How does a small protein grip a surface that is part grease and part charge? This site has a helical face rich in leucine, strands bearing aromatic rings, and a loop with acidic and basic side chains. A partner has to cover the oily parts while satisfying any polar groups it takes out of water.

Our target is a DUF4878 domain-containing protein from Puniceicoccales: MLRIFVSCALLVLSACSTQKSAELEAFARAFTEANQATEVEPMLAIYALEGTTENTKNLLKNALLYELGLPIQSIEFEALTGSHEESIEYRHQGVDYIATLEPSLRMRVRYETEDRFESLFSIGKNSAGQWRIISSRPM

We start from this 71-residue minibinder: MSKHIEKIFKTIELLTEQIRELKAKGQAKGVSAAFIVETFLSKPEKSPKFASPEEAEKYEELVKKLQEAAQ

Predicted starting complex, target first:
């Protein structure tokens, strides 16, 4: 009885961990493919942008020019540390800004450049269960 | 100066001008400029390794102007 329950629990935990790992691997591939596009729109499409203003999206498009097409060395997923930066919350000129999704993980992208550039994103799942890079919107 | 460093400098200048234009037109309300600066430009892990002190000084100057524009 006890051995059977322990075996079932281990199988369930192993299956959940394997599914999450496969989802994150697929997301890393999607990021890599979007990075290789000739324009920023494929990369922008993997952001969570619901409620984000058009002018914020335009700034984001220009910021993405930094990294578009850079050769990728590695993509790693890291646990949240609880730092303020992970939540993407601030107040500015009477407007509260919040994250477009609840953060679940950090994604660290290291590039093969002489300057050893890397990026660190917050990622989360949307209501459809898809991983997305988190952005910012007014509340 | 490497191609990537040139791209970084051009991007910072572009973002700074874009934010200034939005403010001048009264269109900055609801724009998450601080998110852009914090996510892409202000973190140590986003700082490139520079080939010279002059490049590092220019980067710091450009980032400061962007941060001021975004406030």
């Amino acid at each position: 009885m006890l051995r059977i329950f322990v075996s079932c629990a281990l199988l369930v935990l192993s299956a959940c961990s394997t599914q999450k790992s496969a989802e994150l691997e697929a997301f890393a591939r999607a990021f890599t493919e979007a990075n290789q596009a000739t324009e920023v729109e494929p990369m922008l499409a993997i952001y969570a942008l619901e409620g984000t203003t058009e002018n914020t999206k335009n700034l984001l498009k220009n910021a993405l020019l930094y990294e578009l097409g850079l050769p990728i060395q590695s993509i790693e997923f890291e646990a949240l540390t609880g730092s303020h930066e992970e939540s993407i919350e601030y107040r500015h000129q009477g407007v509260d800004y919040i994250a477009t999704l609840e953060p679940s993980l950090r994604m660290r992208v290291r590039y093969e450049t002489e300057d050893r550039f890397e990026s660190l994103f917050s990622i989360g799942k949307n209501s459809a269960g898809q991983w997305r890079i988190i952005s910012s919107r007014p509340m | 100066m490497s191609k990537h460093i040139e791209k970084i400098f051009k991007t910072i200048e572009l973002l700074t001008e874009q934010i200034r234009e939005l403010k001048a037109k009264g269109q900055a309300k609801g724009v998450s400029a601080a998110f852009i600066v914090e996510t892409f430009l202000s973190k140590p892990e986003k700082s490139p390794k520079f080939a010279s002190p002059e490049e590092a000084e220019k980067y710091e100057e450009l980032v400061k102007k962007l941060q001021e524009a975004a406030q």

Every structure and binding outcome here comes from computational prediction rather than measurement. Each step makes swaps in the incumbent, the best binder so far.

We begin with K46N. The binder's Lys46 forms a salt bridge with the target's Glu67, lies against Phe117 and hydrogen-bonds to Ser119. The swap is predicted to make a far poorer binder, and we keep the starting design. The variant cannot be placed reliably, but a short, neutral asparagine presumably lacks the reach and charge to replace lysine.

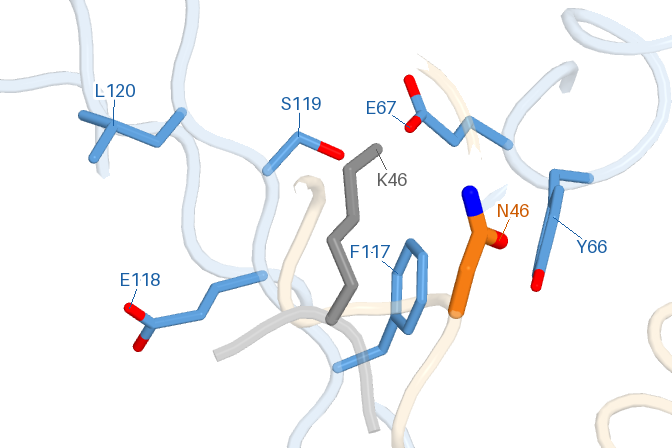
K46N near the target's Glu67, Phe117 and Ser119, with the old side chain gray, the new one orange and target residues blue. Here and below, any dashes link polar atoms that lie close in one sampled model; only those that persist from model to model count as bonds in the text.

Next is S32F+K49S+Q71A. Ser32 hydrogen-bonds to the target's Thr56 and Ser136, Lys49 pairs backbones with its Asp115, and Gln71 grazes its His92 and Gln93. With these swaps, the binder is expected to bind much worse. Ser49 retains the backbone pairing and Ala71 hardly engages, while Phe32 finds no stable contact. Crowding at position 32 is a plausible cause, though it is not tested alone.

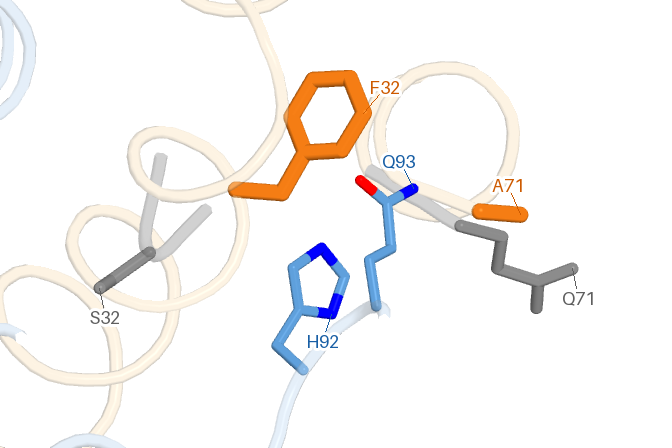
S32F and Q71A, with the target's His92 and Gln93.

Now take I8L+Q27T. Ile8 rests on the target's Tyr66, and Gln27 only brushes its Asn55. This sequence binds far more loosely in the model. Leu8 still meets Tyr66 and the backbone of Thr27 bonds to Asn55, but the binder's first helix loses hydrogen bonds to the target backbone. That helix may sit differently, though either swap could be responsible.

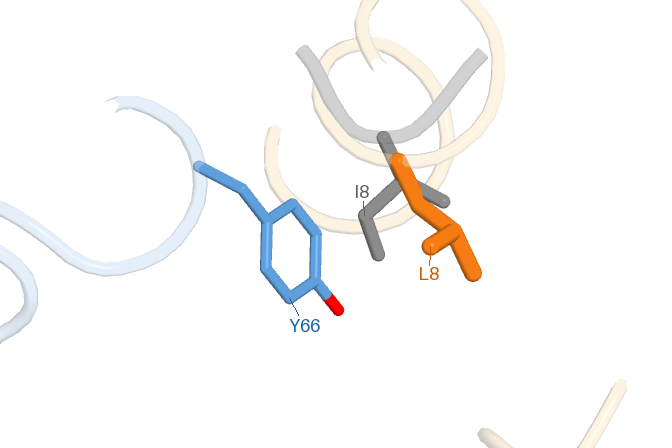
I8L beside the target's Tyr66.

V31N changes a loop valine that leans on the target's Asn55 and bonds through its backbone to Tyr97. In predicted binding, this is a large setback. Asn31 keeps the bond but loses the packing, and the neighboring Gly30 lets go of the target's Thr53. A branched, nonpolar side chain probably helps this loop hold its shape.

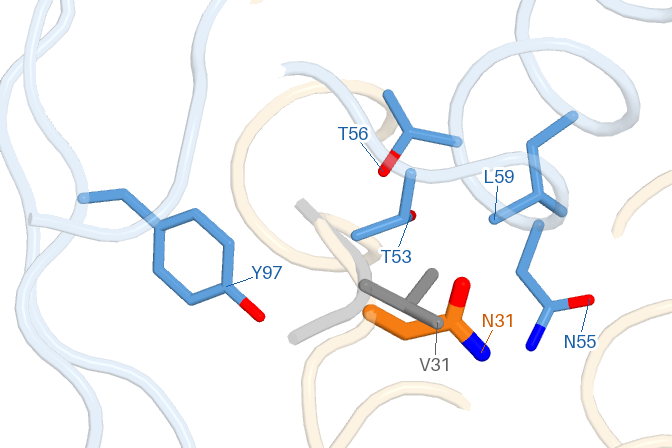
V31N among the target's Thr53, Asn55, Leu59 and Tyr97.

P48H replaces a proline that sits against the target's Asp115. Relative to the incumbent, it makes a better predicted binder, and we carry it forward. His48 hydrogen-bonds to Asp115 and packs against the target's Phe117. Histidine likely suits this spot because it offers both a donor for the carboxylate and a flat ring for the aromatic neighbor, which proline cannot.

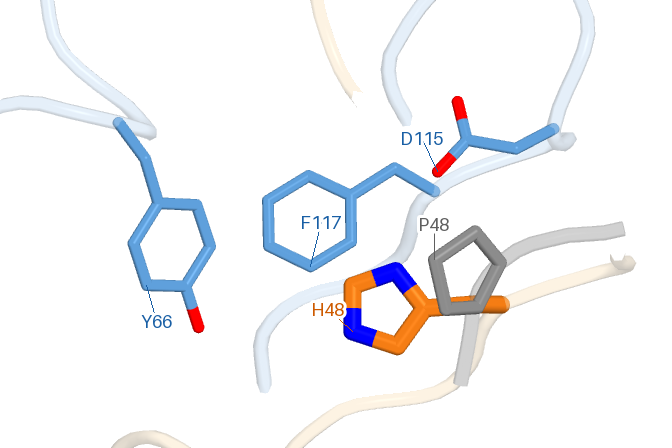
P48H with the target's Tyr66, Asp115 and Phe117.

F50K alters a residue with no lasting contact with the target. If we make it, the binder is expected to bind much worse. Lys50 makes no steady contact either, yet Gly30 loses its bonds to the target's Thr53 and Tyr97. Direct contacts cannot explain this, and the phenylalanine may be supporting the binder's own fold.

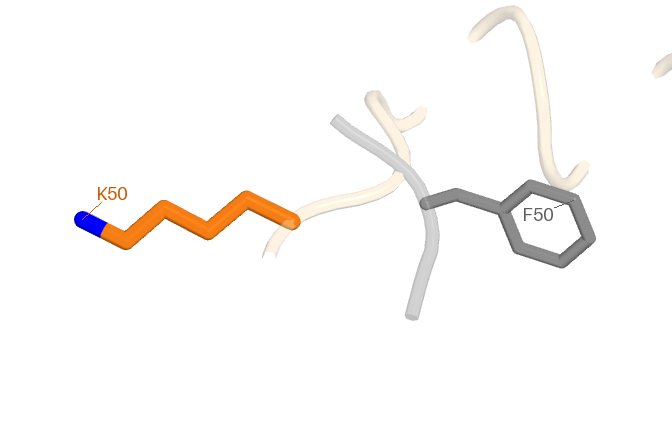
F50K, with no target residue near enough to draw.

With F35Y we turn to a ring nestled among the target's Ile88, Tyr90, Ser135 and Ser136. The sequence containing it binds about as tightly in the model, so Phe35 stays. Tyr35 keeps that packing and adds a hydrogen bond to the backbone of the target's Ile134. The bond perhaps only repays the cost of taking a hydroxyl out of water.

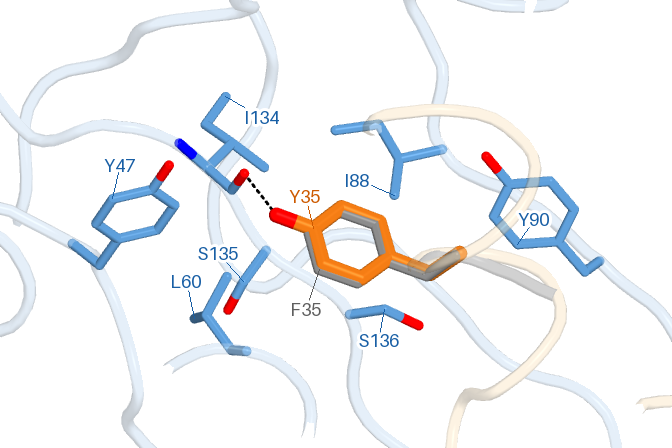
F35Y amid the target's Ile88, Tyr90, Ile134, Ser135 and Ser136.

Then comes K7R+L41F+E45A. Lys7 lies on the target's Tyr66, which Leu41 scarcely reaches. Glu45 forms a salt bridge with the target's Arg106 and pairs backbones with its Leu120. In computed binding, the trio is an improvement and becomes the incumbent. Arg7 bonds to the backbone of the target's Leu65 and Leu68, Phe41 packs against Tyr66, and Ala45 keeps only the backbone pairing. Better coverage around Tyr66 may outweigh the lost salt bridge, but we cannot divide the credit.

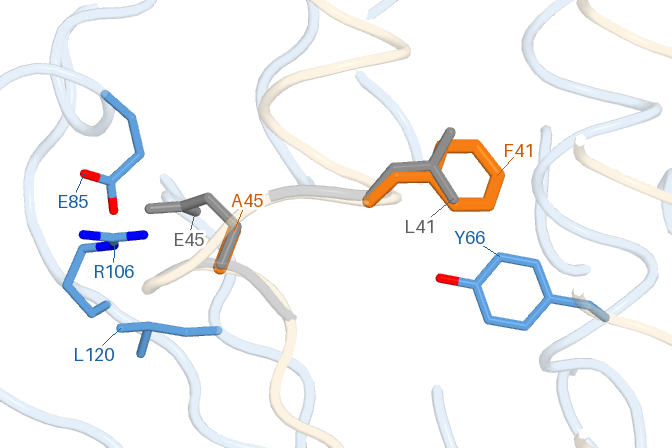
E45A and L41F with the target's Tyr66, Glu85, Arg106 and Leu120.

Consider S2L+F35M+E38K. Ser2 and Glu38 just skim the target's Glu114 and Glu85, respectively, while Phe35 sits by its Ile88 and Tyr90. These swaps make a poorer predicted binder. Leu2 finds no steady partner, Lys38 grazes the target's His84, and Met35 keeps the ring's neighbors. A flexible chain may fill that space less well than a ring, though the contacts do not single out a cause.

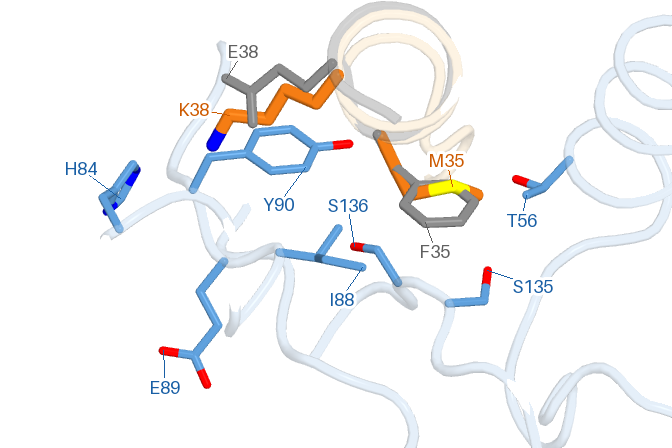
F35M and E38K near the target's His84, Ile88, Tyr90 and Ser136.

In R7K+A34V, we change the arginine that touches the target's Leu65, Tyr66 and Leu68, and an alanine resting on its Tyr90. With both made, the binder should bind better, by prediction, and we adopt them. The restored Lys7 keeps the Leu65 bond and Tyr66 packing, while Val34 spans the target's Tyr90 and His92. Valine's extra bulk may cover those rings better, although neither swap is isolated.

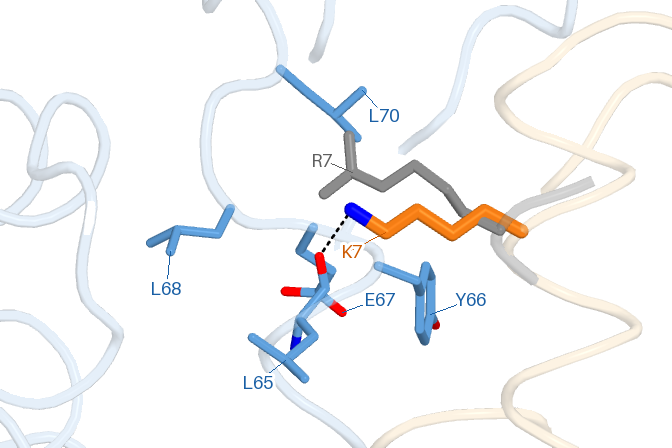
R7K beside the target's Leu65, Tyr66 and Leu68.

V34A+P44L+S47N involves that same valine, a proline against the target's Glu85, and a serine that pairs backbones with its Glu118. This sequence binds more loosely in the model. Ala34 still touches both rings, but Leu44 shifts to the target's Phe117, and Asn47 loses its pairing, as does the binder's Ala45 with the target's Leu120. That suggests a displaced loop, without telling us which swap matters most.

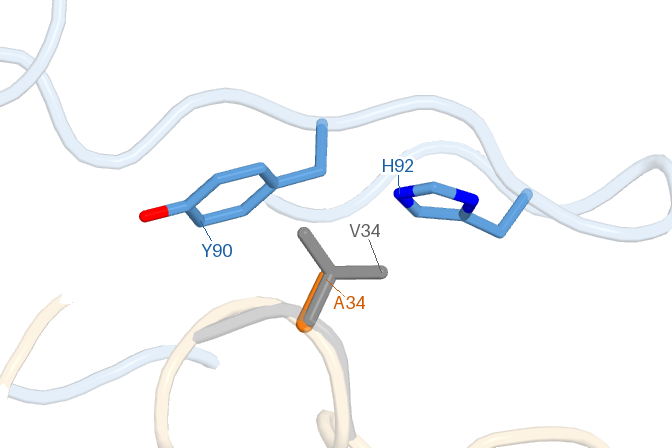
V34A against the target's Tyr90 and His92.

We come to F35Y+F40M+K46A. Phe35 occupies its usual niche, Phe40 covers the target's Leu60, Ala63, Leu64, Tyr66 and Glu67, and Lys46 pairs with that Glu67. For predicted binding, this is a major loss. Tyr35 again bonds to the target's Ile134, Met40 retains only Ala63 and Leu64, and Ala46 loses its hold. Since F35Y alone was about neutral, suspicion falls on the shrunken hydrophobic contact and the missing salt bridge.

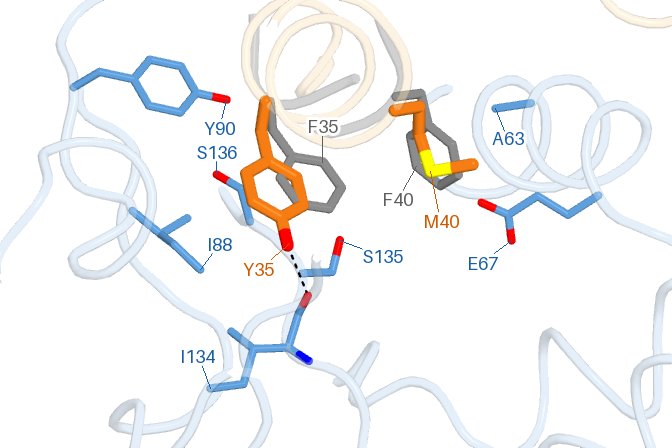
F40M and F35Y with the target's Ala63, Glu67, Ile88, Tyr90 and Ile134.

K29V shortens a loop lysine that lies against the target's Val95. It makes a much poorer predicted binder. Val29 touches the target's Asn55 instead, and Gly30 loses its bond to Thr53. Lysine's long hydrocarbon stem may provide reach, or a branched residue may distort the turn.

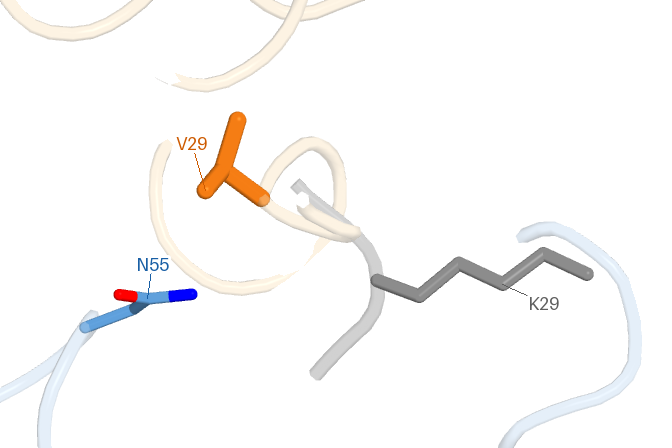
K29V with the target's Asn55.

P44V changes only the proline resting on the target's Glu85. With this swap, the binder is expected to bind far worse. Val44 makes just glancing contact with the target's Tyr66 and Phe117. Leucine here also left Glu85, so proline's constrained backbone probably helps steer this loop.

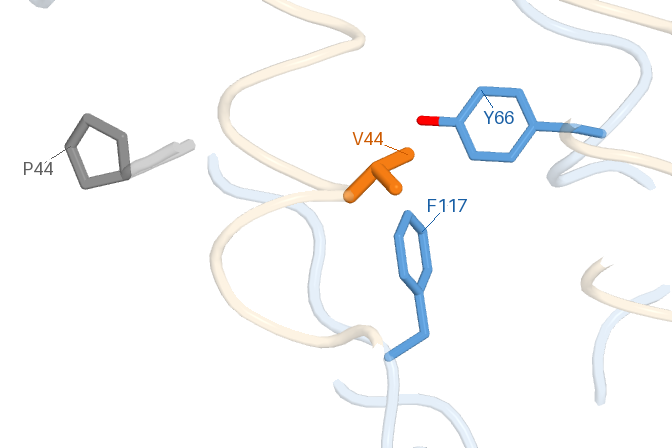
P44V near the target's Tyr66 and Phe117.

Now V31S+S47M. Val31 packs against the target's Asn55 and Leu59 and bonds to its Tyr97, while Ser47 pairs backbones with its Glu118. This sequence binds much more loosely in the model. Met47 preserves the pairing, but Ser31 barely engages, and the adjacent Ser32 loses its bonds to the target's Ser136. Together with V31N, this suggests that small polar residues serve position 31 badly, although Met47 may contribute.

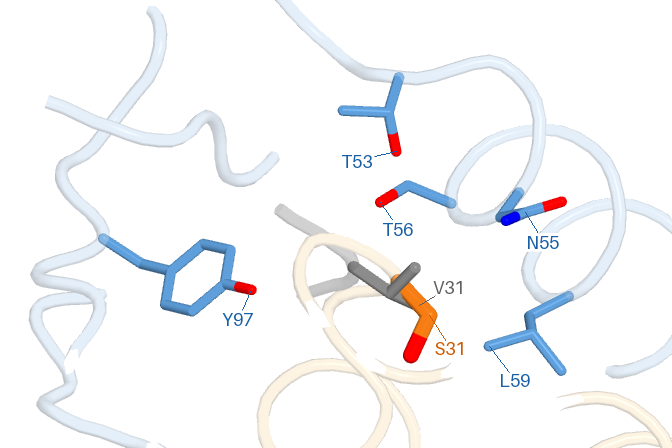
V31S among the target's Thr53, Asn55, Thr56, Leu59 and Tyr97.

In L14I+K49R+A70Q, Leu14 starts against the target's Asn62, Lys49 pairs backbones with its Asp115, and the backbone of Ala70 bonds to its His92. In computed binding, the set falls far behind the incumbent. Ile14 loses contact, Gln70 merely packs on His92, and Arg49 trades the pairing for a salt bridge with the target's Glu118. An added charge pair apparently cannot make up for the lost fit.

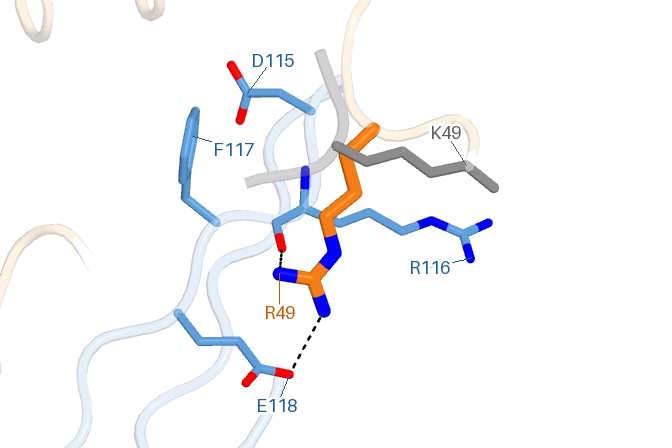
K49R with the target's Asp115, Arg116, Phe117 and Glu118.

The best design, then, carries A34V+L41F+E45A+P48H and is predicted to bind far better than the start, with a confidently modelled interface: MSKHIEKIFKTIELLTEQIRELKAKGQAKGVSAVFIVETFFSKPAKSHKFASPEEAEKYEELVKKLQEAAQ

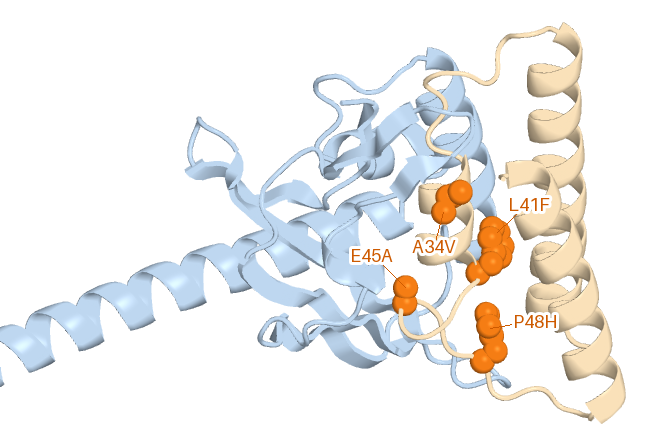
The final complex, with the target pale blue, the binder pale orange and the changed side chains as orange spheres.

So what does this target want? The predictions favor nonpolar cover for its helical face, with the binder's Phe40 spread over Leu60, Ala63 and Leu64, and the binder's Ile8 and Phe41 against Tyr66. Around the target's Tyr90, they favor an aromatic ring at binder position 35, either phenylalanine or tyrosine, and tentatively valine at 34.

In the binder's loops, they favor long Lys29, branched and nonpolar Val31, small Ser32 and rigid Pro44. They favor Lys46 facing the target's Glu67, and His48 to serve both its Asp115 and Phe117. Backbone bonds from binder positions 45, 47 and 49 to the target's Leu120, Glu118 and Asp115 appear worth preserving.

The predictions discourage small polar residues at 31, losing the lysine at 46, and replacing Pro44 with a branched chain. Bulk at 32 and methionine at 40 are suspect, though seen only alongside other swaps. They also warn against putting lysine in place of Phe50, which seems to matter without steadily touching the target.